Interviewer: A tryptophan sits on a helix of this target, in a site it shares with a tyrosine and several arginines. The target is an Fe-S metabolism associated domain-containing protein from Pasteurellaceae, and the binder is a 67-residue minibinder.

The target's sequence is: MTFTEIQQLFVQAQTWEQRYRQLILLAKQLEKPDDETLANTPLIEGCESRLWFKLDGDRCIAYSDARILNGILFIIKTVLSETPTTQRSSLKITPLLQQLKIDQRLSETRLNGLKKIEQLIQNA

The starting design is: QRPLTEEENDEEDILTLIGFFEKYGYLSEAIKFYLENRPGKTKAKFRDEFFDFLMELYVEVKEKLEQ

How are the variants judged?

Designer: All structures and outcomes here come from computation, with nothing measured at the bench. Each variant is built on the best design so far, called the reference, and compared with it.

Interviewer: What does glutamate in place of Leu17 do, on the binder's first helix?

Designer: Predicted affinity falls. Leu17 rests against the target's Trp16, and with glutamate the model finds no reliable binding arrangement. A charged group is probably a poor partner for that aromatic ring. Leucine stays.

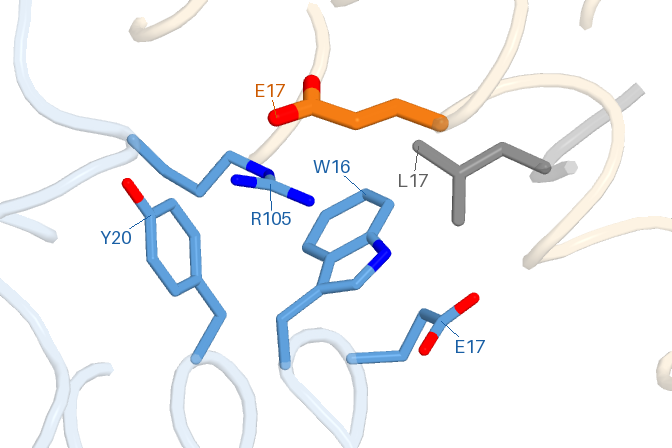
Glutamate in place of Leu17, laid onto the reference's pose near target Trp16 and Tyr20, with the old side chain gray, the new one orange and target residues blue. Each close-up shows one of several predicted models, with close polar atoms joined by dashes; the text goes by what most predictions agree on, which may be fewer bonds.

Interviewer: And proline in place of Arg47, on the third helix?

Designer: It scores below the reference. Arg47 hydrogen-bonds to the backbone of target Arg105 and lies against Ser107, whereas the proline variant cannot be placed with confidence. Proline cannot donate that bond and may also distort the helix.

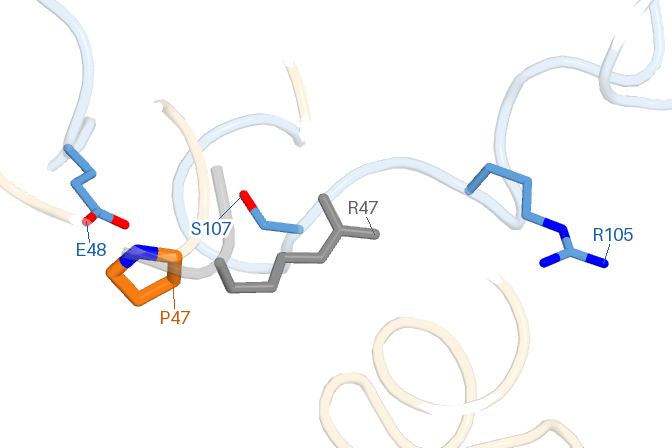
Proline in place of Arg47, with target Glu48, Arg105 and Ser107.

Interviewer: Further along that helix, what about alanine in place of Glu56?

Designer: Predicted affinity rises, and the edit is carried forward. Glu56 forms a salt bridge with target Arg67. Alanine gives up the bridge but still touches that arginine, and the binder's Phe51 gains contact with target Tyr20 and Arg105. Perhaps the small, helix-friendly side chain lets the helix settle better, which would outweigh the lost charge pair.

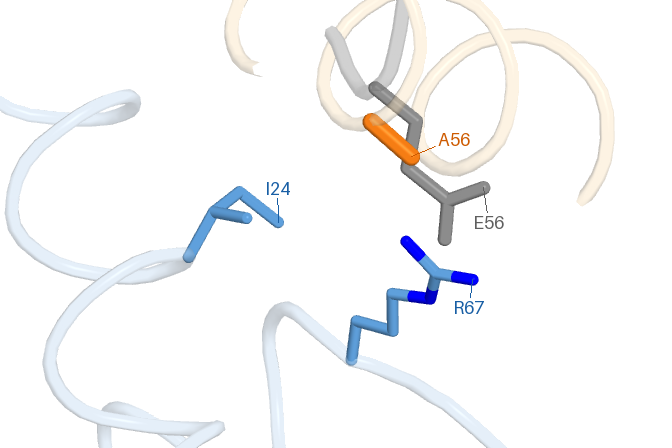
Alanine in place of Glu56, beside target Ile24 and Arg67.

Interviewer: How does lysine in place of Asp48 fare, on the same helix?

Designer: It is expected to be a much weaker binder. Asp48 hydrogen-bonds to target Ser107 and sits against Arg110 in a salt bridge. The lysine variant has no dependable pose, plausibly because it brings a positive charge up to that arginine.

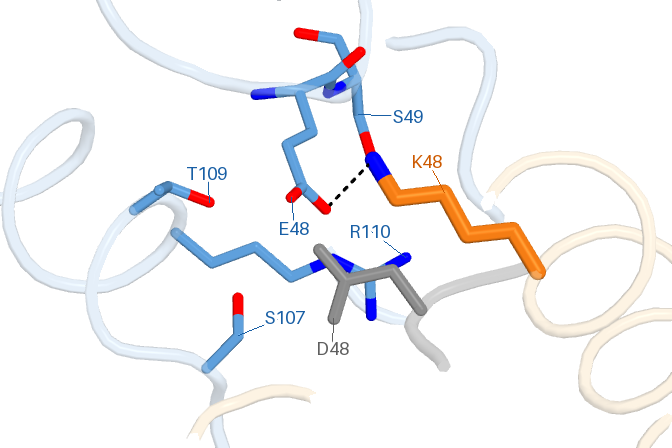
Lysine in place of Asp48, among target Ser107, Thr109 and Arg110.

Interviewer: And glutamate in place of Asp48?

Designer: That is expected to reduce affinity too, though less sharply. The charge is preserved, yet the model is unsure how the complex forms. The extra carbon may carry the carboxylate past the best spot for meeting target Ser107 and Arg110. Aspartate is kept.

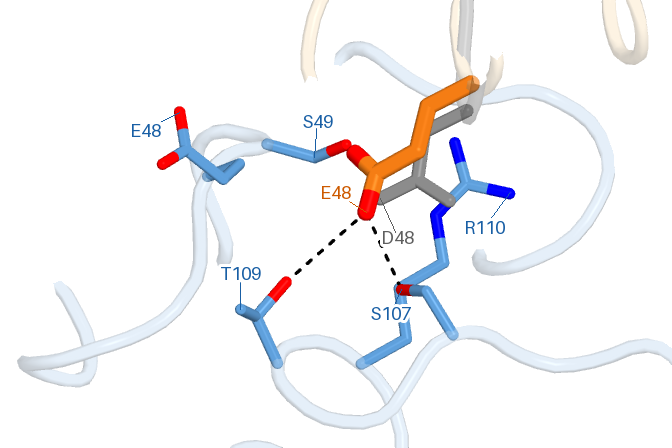
Glutamate in place of Asp48, with target Ser107, Thr109 and Arg110.

Interviewer: What happens with glutamate in place of Met55?

Designer: Predicted affinity falls steeply. In the reference, this third-helix methionine nestles among target Trp16, Tyr20, Ile24 and Ile68. No convincing complex emerges with glutamate, presumably because burying a charge in that largely nonpolar patch costs it its surrounding water.

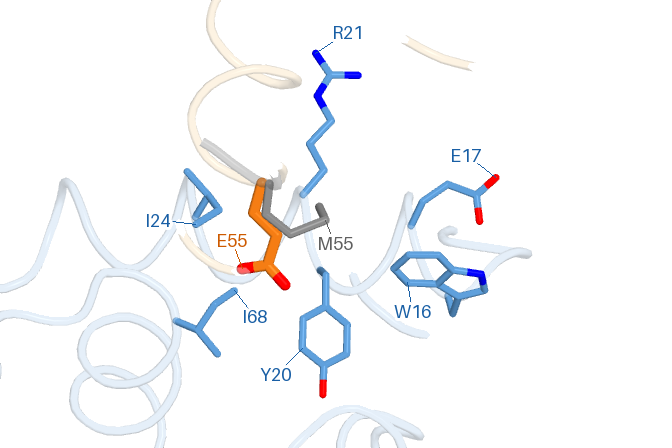
Glutamate in place of Met55, laid onto the reference's pose amid target Trp16, Tyr20, Ile24 and Ile68.

Interviewer: Back on the first helix, what of lysine in place of Leu17?

Designer: It is far less likely to bind, by the model, which offers no trustworthy pose to compare with leucine's contact on target Trp16. Both charges do poorly here, suggesting that leucine's nonpolar surface is what matters.

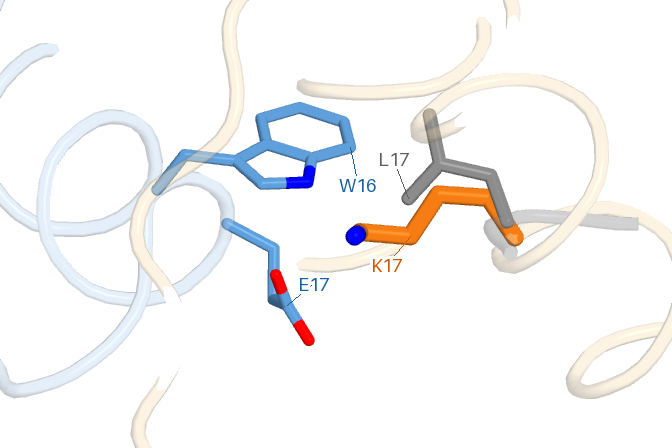
Lysine in place of Leu17, laid onto the reference's pose beside target Trp16 and Glu17.

Interviewer: What about leucine in place of Glu66, near the end of the third helix?

Designer: The variant scores far below the reference. Glu66 makes a salt bridge with target Arg21, which leucine cannot do, and the binder's placement becomes uncertain. That charge pair may hold down the end of the helix, so glutamate remains.

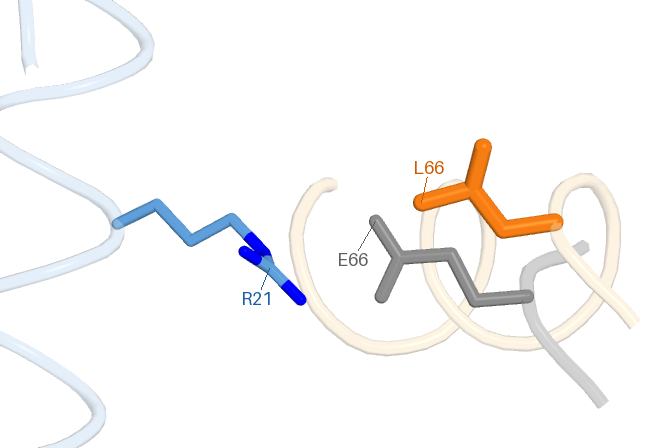
Leucine in place of Glu66, with target Arg21.

Interviewer: Take two first-helix edits together: asparagine in place of Glu6 and alanine in place of Asp13.

Designer: Predicted affinity rises greatly, and both enter the reference. Glu6 has no lasting target contact, while Asn6 grazes target Glu108 and Leu111. Ala13 lies against target Trp16 and Arg105 as aspartate does, but without the salt bridge to Arg105. That arginine instead pairs with the binder's Glu12 and hydrogen-bonds to its Asn9, and binder Asp52 gains a hydrogen bond to the backbone of target Arg67. Removing charge beside the tryptophan, or near Glu108, could help, but neither edit can be credited alone.

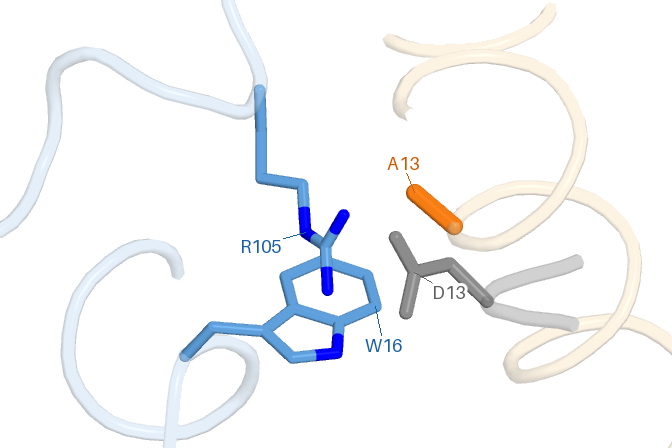
Alanine in place of Asp13, next to target Trp16 and Arg105.

Interviewer: On the third helix, how about glutamine in place of Asp48 with tyrosine in place of Lys62?

Designer: The pair is expected to reduce affinity greatly, so neither is kept. Gln48 hydrogen-bonds to target Glu48, Ser107 and Arg110, but the salt bridge to Arg110 and the bond to Thr109 are gone. Tyr62 leans on target Gln18 and Arg21, where lysine only brushes Arg21. Elsewhere, binder Tyr58 gains a hydrogen bond to target Gln18, binder Asp52 loses one to the backbone of target Ile68, and binder Thr16 leaves target Glu17. The missing aspartate is a plausible cause, given the other edits at that position, though the tyrosine may share the blame.

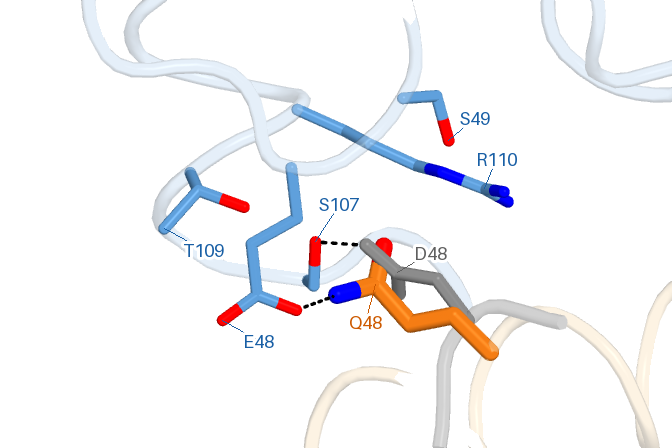
Glutamine in place of Asp48, with target Glu48, Ser107, Thr109 and Arg110.

Interviewer: What does isoleucine in place of Asp10 do, on the first helix?

Designer: It is expected to be a much stronger binder, and it becomes the reference. Aspartate only skims the target loop of Arg105, Leu106 and Ser107, while isoleucine fits against it. Binder Asn6 now touches target Gln104 and hydrogen-bonds to the backbone of Asp103, and binder Glu7 bonds to the backbone of target Glu108. Meanwhile, target Arg105 loses its bonds to binder Asn9 and Glu12. A snug nonpolar fit on this loop seems to be worth more than those polar links.

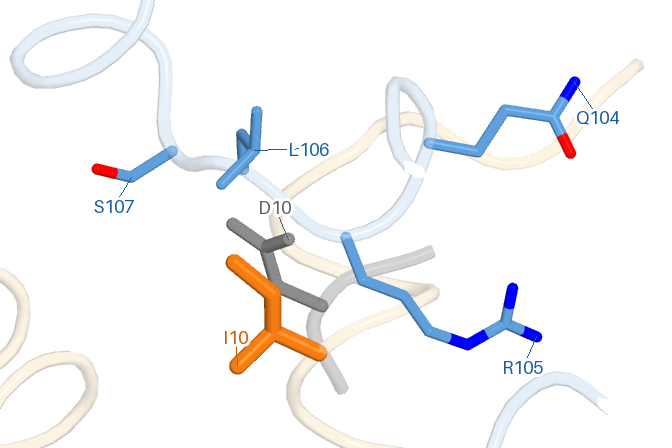
Isoleucine in place of Asp10, along target Gln104, Arg105, Leu106 and Ser107.

Interviewer: And glutamate in place of Leu35 together with valine in place of Lys62?

Designer: Predicted affinity is about the same, and the reference stands. Position 35, on the second helix, makes no consistent target contact with either side chain. Val62 meets target Arg21 more fully than lysine does, but binder Tyr58 loses contact with Arg21, and binder Val59 with target Leu25. These shifts may cancel.

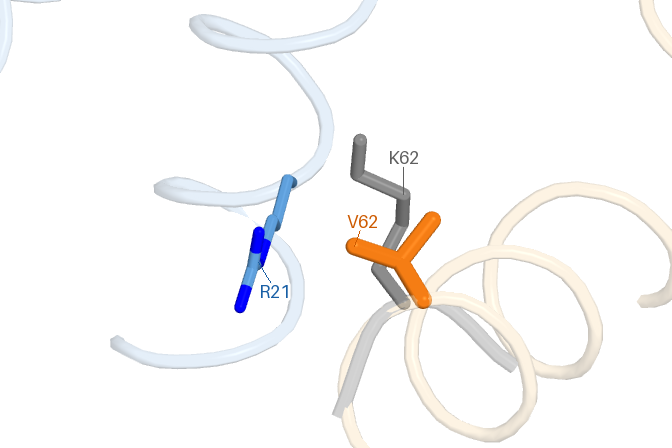
Valine in place of Lys62, beside target Arg21.

Interviewer: What comes of aspartate in place of Glu7 plus lysine in place of Glu60?

Designer: The variant scores roughly level with the reference and is not adopted. On the first helix, Asp7 only lightly touches target Ser107 and Glu108. It gives up the bond to Glu108's backbone but also the close approach of like charges, possibly an even trade. On the third helix, neither residue at position 60 engages the target steadily. Binder Lys45 picks up target Glu48, while binder Val59 lets go of target Leu25.

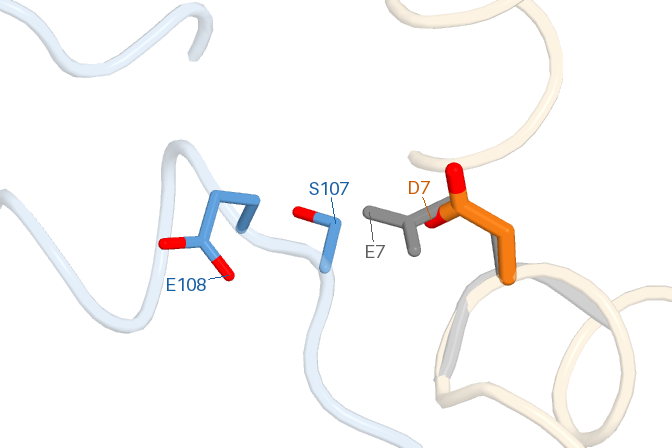
Aspartate in place of Glu7, near target Ser107 and Glu108.

Interviewer: What about valine in place of Lys62 by itself?

Designer: Expected affinity is essentially unchanged, so lysine stays. Valine again settles on target Arg21, while binder Tyr58 and Val59 lose target Arg21 and Leu25 respectively. That exchange therefore needs no edit at position 35.

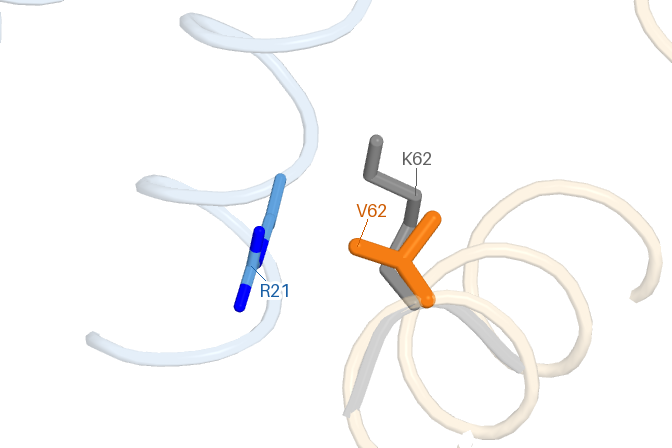
Valine in place of Lys62, with target Arg21.

Interviewer: How does methionine in place of Ala13 compare?

Designer: It is less likely to bind, by the model. In the current reference Ala13 touches target Trp16, and methionine reaches Tyr20 and Arg105 as well. Binder Lys45 and Asp52 also gain contacts, but binder Phe51 loses target Trp16 and Arg105, and binder Tyr58 loses target Arg21. The longer side chain may crowd Phe51 out of its place. Alanine is retained.

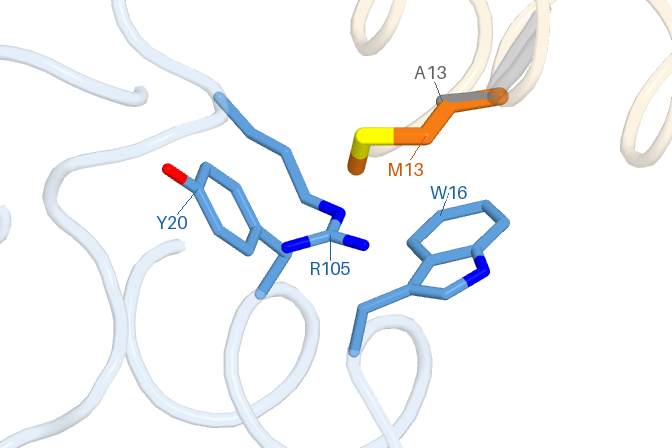
Methionine in place of Ala13, among target Trp16, Tyr20 and Arg105.

Interviewer: And tyrosine in place of Met55?

Designer: Predicted affinity falls a long way. Tyrosine keeps methionine's contacts with target Tyr20 and Ile24, adds Trp16 and Arg21, and hydrogen-bonds to the backbone of target Glu17 and Arg21. Binder Lys45 and Glu63 gain partners too. However, binder Thr16, Phe51 and Asp52 come away from target Trp16, Ile68 and Ala66 respectively. The rigid ring may wedge the surfaces apart, but the contacts alone do not explain so large a drop.

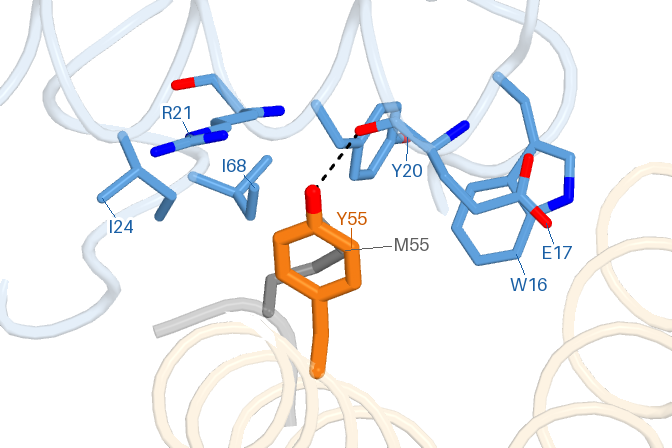
Tyrosine in place of Met55, with target Trp16, Glu17, Tyr20, Arg21 and Ile24.

Interviewer: Which design ranks highest overall?

Designer: The one with asparagine in place of Glu6, isoleucine in place of Asp10, alanine in place of Asp13 and alanine in place of Glu56. It scores far above the starting design, and its interface is predicted with confidence.

Its sequence is: QRPLTNEENIEEAILTLIGFFEKYGYLSEAIKFYLENRPGKTKAKFRDEFFDFLMALYVEVKEKLEQ

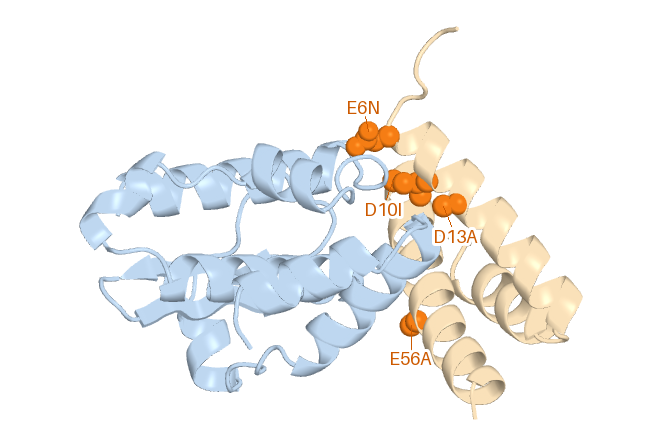
The whole final complex, with the target pale blue, the binder pale orange and the side chains that differ from the start as orange spheres.

Interviewer: So what does this target want from a binder?

Designer: The predictions favor a nonpolar center built from the binder's first and third helices. Ala13, Thr16, Leu17 and Phe51 surround target Trp16, a flexible Met55 covers target Tyr20 and Ile24, and Tyr58 and Val59 continue along that target helix. They also favor a hydrophobic Ile10 on the target loop from Arg105 to Ser107, with the binder's polar Asn6, Glu7 and Asn9 bonding to nearby target backbone, and a small Ala56 against target Arg67.

Around that center, they favor acids at particular spots: a short Asp48 for target Ser107 and Arg110, with binder Asp52 also pairing with that arginine, and Glu66 for target Arg21. They argue against charge at binder position 17, glutamate or tyrosine at 55, methionine at 13, proline in place of Arg47, and giving up Asp48 or Glu66. An extra contact or salt bridge is no guarantee of higher predicted affinity, especially when it comes at the expense of the packing around it.